The target was an Hpt domain-containing protein: MEKENFNINEALSRLDGDAGLLRELAGLFLENYPAQLEGIQSAVAQNDSKALENAAHNIKGSAGVICAKPVFEVAQRLEIMGKENNLTSVKEIYATLEKELGRLRSKLEAIIVENPL

The starting nanobody, numbered sequentially along its chain, was: QVQLVESGGGVVQAGGSLRLSCAASGSIFGFNIMAWYRQAPGNVRRLVAAISSGGRYTNYEDSVRGRFTISRDNAENTVSLQMNSLKPEDTAIYYCNVRYVLGGRIRRADSWGQGTQVTVSS

Predicted complex (target, then binder):
Amino acid sequence: MEKENFNINEALSRLDGDAGLLRELAGLFLENYPAQLEGIQSAVAQNDSKALENAAHNIKGSAGVICAKPVFEVAQRLEIMGKENNLTSVKEIYATLEKELGRLRSKLEAIIVENPL
Amino acid sequence: QVQLVESGGGVVQAGGSLRLSCAASGSIFGFNIMAWYRQAPGNVRRLVAAISSGGRYTNYEDSVRGRFTISRDNAENTVSLQMNSLKPEDTAIYYCNVRYVLGGRIRRADSWGQGTQVTVSS
Repeated sequence: MEKENFNINEALSRLDGDAGLLRELAGLFLENYPAQLEGIQSAVAQNDSKALENAAHNIKGSAGVICAKPVFEVAQRLEIMGKENNLTSVKEIYATLEKELGRLRSKLEAIIVENPL
Repeated sequence: QVQLVESGGGVVQAGGSLRLSCAASGSIFGFNIMAWYRQAPGNVRRLVAAISSGGRYTNYEDSVRGRFTISRDNAENTVSLQMNSLKPEDTAIYYCNVRYVLGGRIRRADSWGQGTQVTVSS
């Protein structure tokens, strides 16, 4: 996907070309993001804006490390919504996050299996 | 920051086994990678094996795949390396390290530990 290929190359560049580390960070992300997403979903379901801020902050950080900008930006929106205690449209933003994570998962799985970097 | 203490090294005959252990203390955050490295005399430190914080994703250098097994105990903040079918070329000082994500950045232990010597005789 052209929009997201640059993020993977940027991540590799930020890691001084260390493809092994990028693969390990990809695995770490894949391992942890389902629980992070479940935390966001729970915060949304309970209208708990502080829990939302904290959960969104965590996945935003994880996405930033691997330069996954679409996920980072959506997580940042959720974090701000939690921080401002304004959950208007939060379900729609959550659905966007799920979608972007699905796209990211496919790319990261390819990195791990093929070691293409 | 994080302090790392390696143990379990020793002298063993080729074909033998050793189990290395690494205790990590200090502030360790949930998103981390624990890894073993080794350094033979005159060579650079090279990755041997790595394991993700939940244990699901592991990586091994080709020369140890099938012989070495990395594992971790998150309750004790330890990582272990089971080394089977040891060869003279496995002789090295073995170090552990941890990388973790804090505030959107990758962090490492402040310094390497002393390591633990593994010597495999013919």

All structures and effects were predicted by computation, and none was measured in an experiment.

In the first step, binder variant R99->S had lower predicted affinity than the parent sequence, meaning the best design so far. In CDR3, R99 had rested against target L21 and formed a salt bridge with target E24. Serine lacks both the reach and the charge, a plausible cause, although the variant could not be placed reliably. R99 was retained.

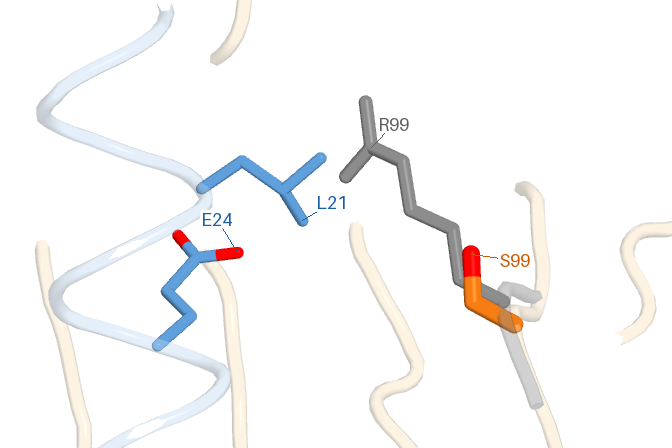
R99->S laid onto the parent's pose beside target L21 and E24, with the old side chain gray, the new one orange and target residues blue. The close-ups each come from a single predicted structure, whose polar contacts are dashed; the text counts only contacts that most of the models share.

For S52->T in CDR2, predicted binding improved, and the variant became the parent sequence. Both side chains touched target L28 and hydrogen-bonded to target E31. Elsewhere, binder N59 lost its hydrogen bond to target R23, and binder I106 left target V65. Threonine's extra methyl group may have improved the fit, but the contacts did not explain the gain.

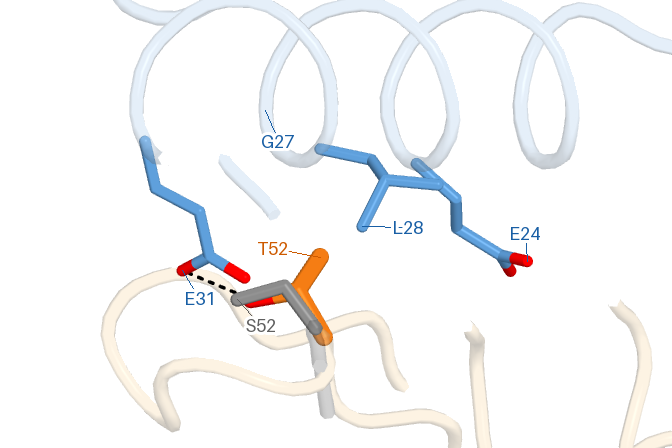
S52->T beside target E24, G27, L28 and E31.

With F31->I + T52->S in place, modelled binding fell, and neither edit was kept. In CDR1, the smaller isoleucine still met target L28 and N32 but no longer reached Q36. Serine preserved the hydrogen bond to target E31 but lost contact with L28. Either loss could have contributed.

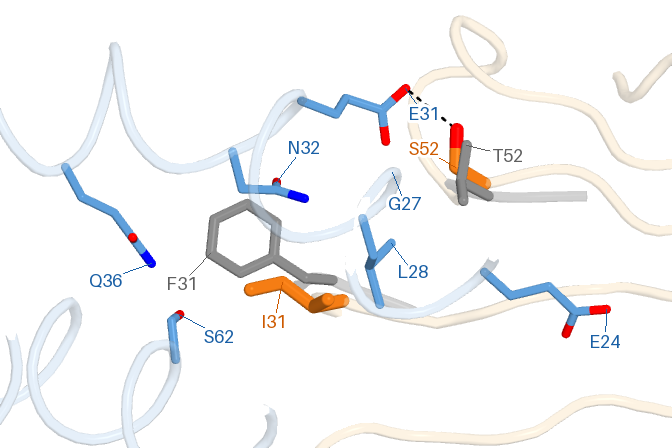
F31->I + T52->S near target L28, E31, N32 and Q36.

Under I33->N + T52->G, computed affinity went down sharply, and the pair was rejected. I33 in CDR1 had lain against target E24 and L28, while T52 had engaged target L28 and E31. No dependable binding arrangement emerged, possibly because a hydrophobic side chain and a hydrogen-bonding hydroxyl were removed together.

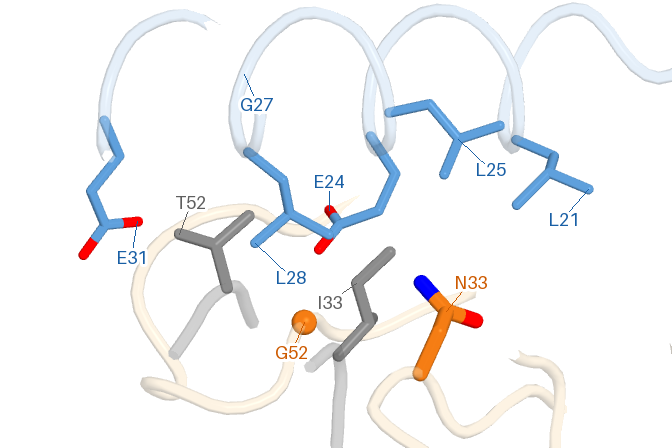
I33->N + T52->G near target E24, L28 and E31.

Had T52->S + R99->T been adopted, the target would have been held more weakly, according to the prediction. Serine again kept the bond to target E31 without touching L28. T99 gave up the salt bridge to target E24 and only grazed L21. Binder I106 regained target V65, apparently too little to compensate.

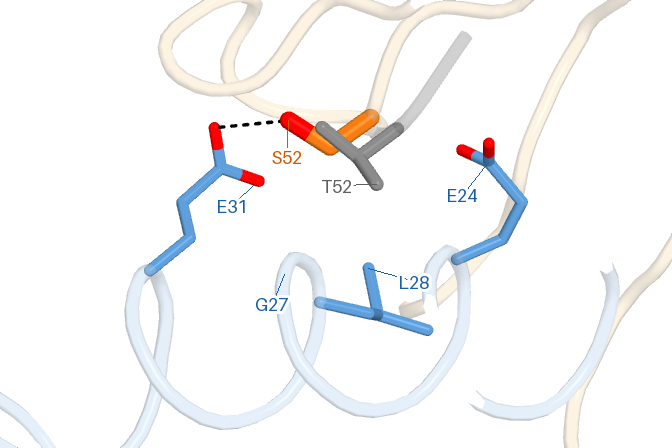
The T52->S edit beside target E24, G27, L28 and E31.

Variant F31->P had higher predicted affinity and replaced the parent sequence. Proline maintained contact with target L28 and N32 while releasing Q36, so neither the aromatic ring nor that contact appeared essential. With no new contact to account for the gain, one possibility was that proline's constrained backbone held CDR1 in a suitable shape.

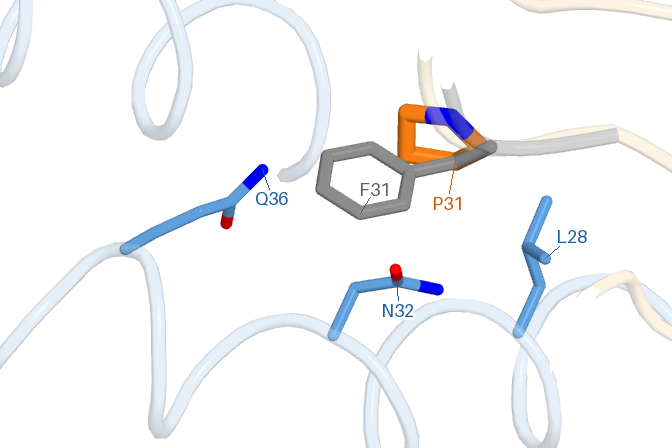
F31->P beside target L28, N32 and Q36.

For R56->G, computed binding deteriorated greatly, and arginine stayed. This CDR2 residue had hydrogen-bonded to target E31 through its backbone, which glycine could in principle also do, yet the variant found no convincing position on the target. Glycine's flexibility may have unsettled the loop that presented this backbone.

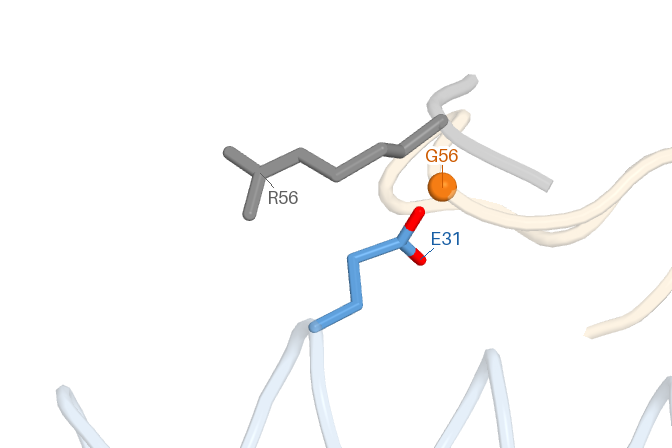
R56->G laid onto the parent's pose beside target E31.

With R99->L in place, predicted binding stayed about level, and the parent sequence was unchanged. The salt bridge to target E24 disappeared, as did a hydrogen bond and packing that binder N59 by then made with E24. Leucine brushed target L21 and L25, and binder I106 gained contact with target V65. Its nonpolar bulk may have offset the lost polar contacts in a way the small serine could not.

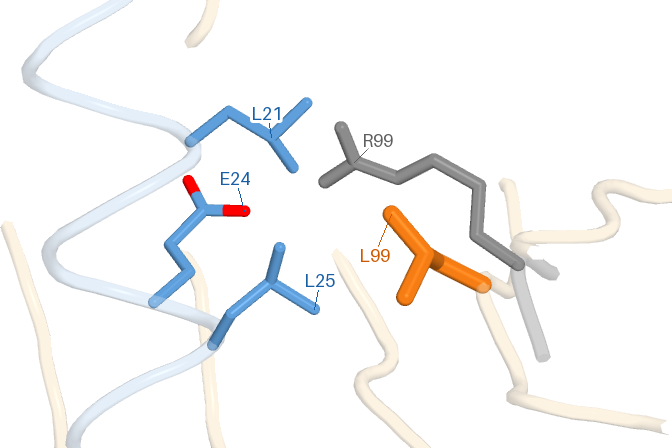
R99->L beside target L21, E24 and L25.

Under G55->D + Y57->F, expected affinity went down steeply, and both edits were discarded. In CDR2, the G55 backbone had bonded to target E31, and Y57 had covered target G27, L30, E31 and I112. The variant gave no trustworthy complex. Aspartate may have repelled target E31 or strained the turn, but its effect could not be separated from loss of the tyrosine hydroxyl.

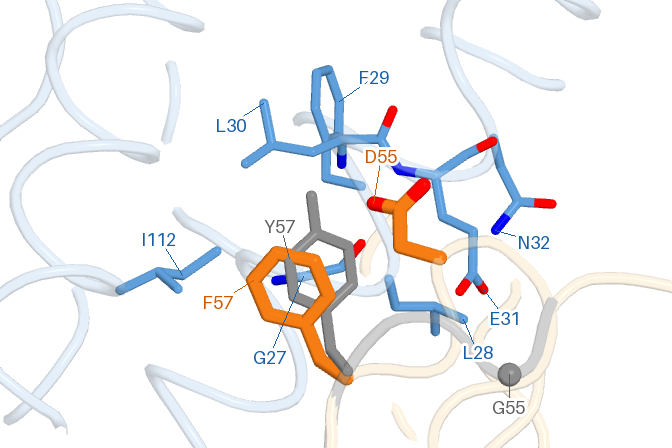
G55->D + Y57->F laid onto the parent's pose near target G27, L30, E31 and I112.

Had G54->D + N59->Y been adopted, the modelled hold on the target would have been far weaker. The G54 backbone had bonded to target E31, and N59, also in CDR2, had touched and hydrogen-bonded to target E24. The variant's placement was uncertain. An acid near the first glutamate or a bulky ring near the second could have been responsible.

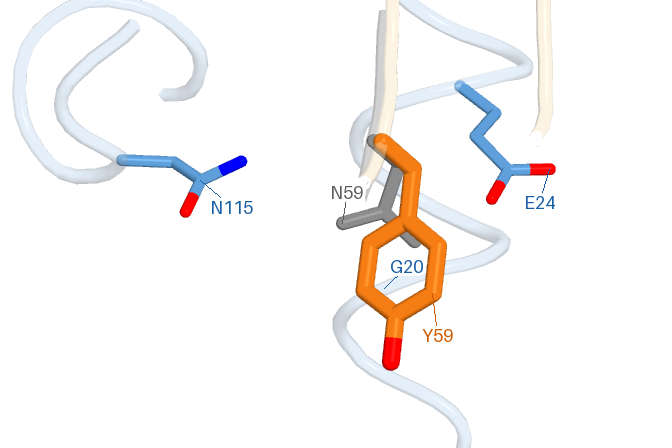
The N59->Y edit laid onto the parent's pose near target G20, E24 and N115.

Variant G104->S was similar to the parent sequence in predicted affinity and was not carried forward. This CDR3 position exchanged a hydrogen bond between its backbone and that of target V65 for contact with target G64, apparently an even trade.

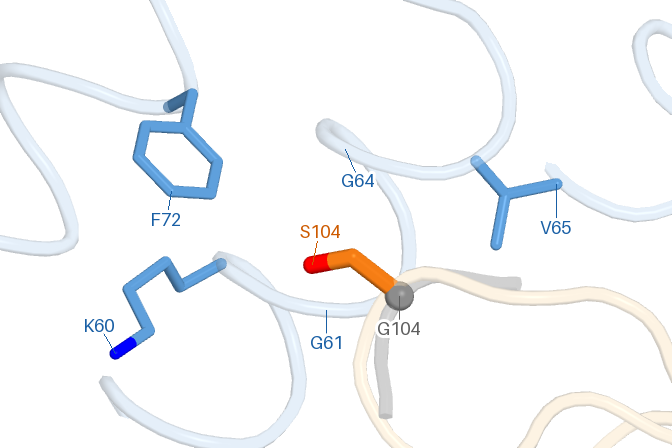
G104->S near target G61, G64 and V65.

For T52->S alone, computed binding deteriorated, so threonine remained. The hydrogen bond to target E31 survived, but contact with target L28 did not. This supported a role for the methyl group and suggested that the same reversion had contributed to the two earlier losses that included it. Target L28 was probably only part of the reason, since serine had touched it in the starting design.

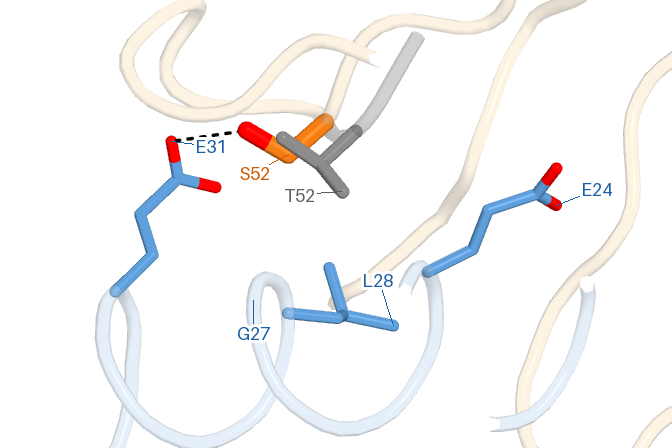
T52->S beside target E24, G27, L28 and E31.

With I33->S + R99->L in place, predicted binding rose, and both edits entered the parent sequence. S33 hydrogen-bonded to target E24, where isoleucine had leaned on E24 and L28. L99 replaced the salt bridge with packing against target L21, E24 and L25.

The binder also shifted, bringing in its framework: Y37 bonded to target E24, and L47 met target G20 and E24. Binder P31 and T52 left target L28, and binder N59 lost its bond to target E24. Because R99->L alone had made little difference, the gain appeared to require I33->S, either by itself or in cooperation with leucine. A small polar side chain may have made room for the glutamate while giving it a new partner.

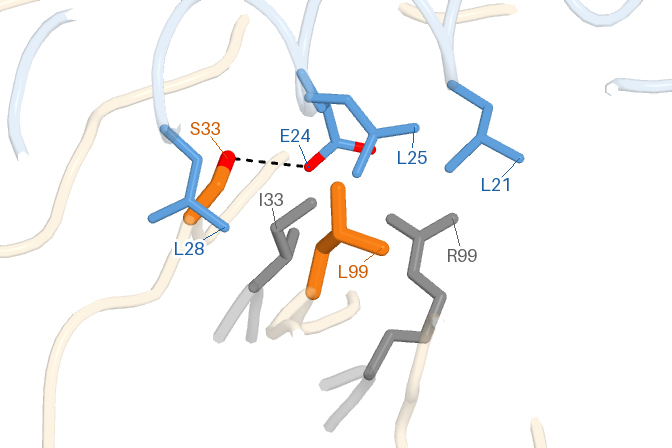
I33->S + R99->L beside target L21, E24, L25 and L28.

Under T58->V, modelled affinity held roughly steady, and the edit was set aside. T58 in CDR2 had made no consistent contact. Valine only skimmed target I112 and N115, while binder Y60 reached target L117. These peripheral additions seemed to count for little.

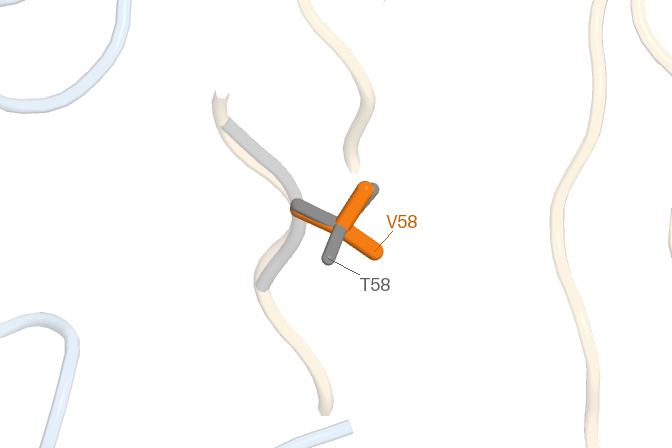
T58->V, with no target residue close enough to be drawn.

Had N59->M been adopted, the target would have been held much more weakly in the model. In the shifted parent, N59 had bonded to the backbone of target R23 and rested against R23 and I112. With methionine the binder moved again, putting this residue against target L25 and V65 and separating binder Y57 from target G27. The short polar amide may therefore have helped keep CDR2 aligned.

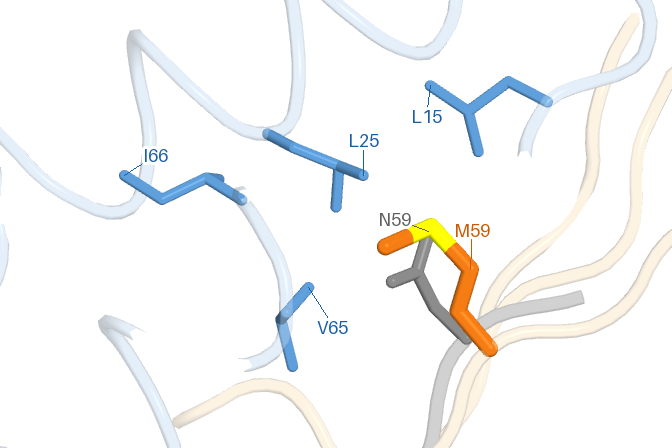
N59->M, with the previous binder laid onto the new pose, near target L15, L25, V65 and I66.

Variant A109->G had computed affinity similar to that of the parent sequence, which was kept. Neither residue made lasting contact with the target from this CDR3 position, consistent with the neutral result.

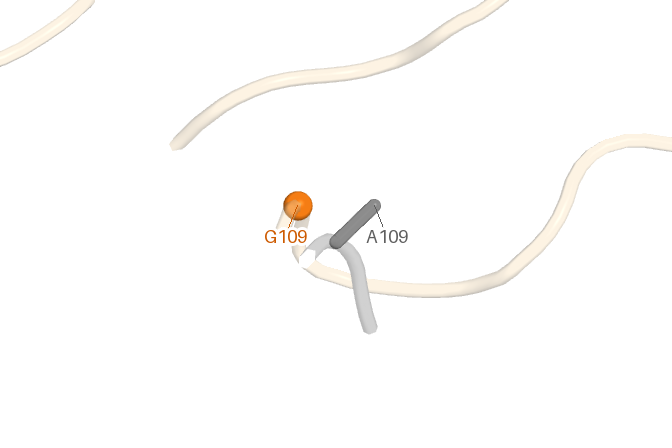
A109->G, with no target residue within drawing range.

The best design overall carried F31->P + I33->S + S52->T + R99->L. It had a confidently modelled interface and was predicted to bind far better than the starting nanobody.

Its sequence was: QVQLVESGGGVVQAGGSLRLSCAASGSIFGPNSMAWYRQAPGNVRRLVAAITSGGRYTNYEDSVRGRFTISRDNAENTVSLQMNSLKPEDTAIYYCNVLYVLGGRIRRADSWGQGTQVTVSS

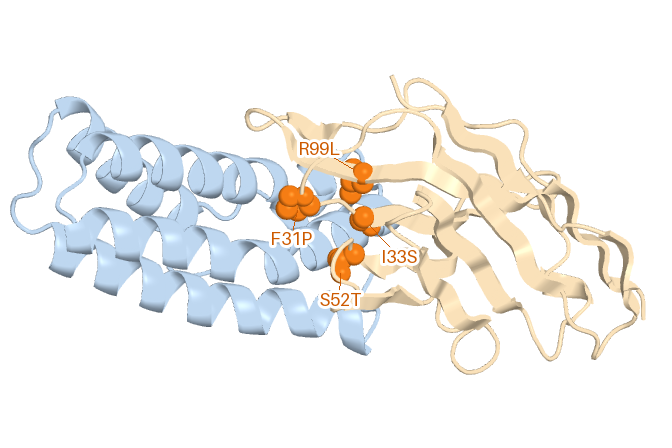
The final complex, with the target pale blue, the binder pale orange and side chains that differ from the start as orange spheres.

Taken together, the predictions favored a binder organized around two glutamates on the target's helical surface. Target E31 was held by the CDR2 backbone from S53 to R56 and by the hydroxyl at position 52, where threonine was preferred to serine. Target E24 received hydrogen bonds from binder S33 and Y37 and a salt bridge from binder R108.

Around these anchors, the favored design placed proline at 31 against target N32, the ring of Y57 across target G27, L30, E31 and I112, and asparagine at 59 against the backbone of target R23. Nonpolar L99, V101 and I106 in CDR3 covered target L21, L25 and V65, with leucine at 99 bringing a gain only alongside serine at 33.

The predictions argued against glycine at binder position 56, methionine at 59 and serine at 99. They also disfavored I33->N + T52->G and both pairs that put aspartate into the CDR2 turn beside target E31, although those edits were not tested singly. The substitutions tried at binder positions 58, 104 and 109 made little predicted difference.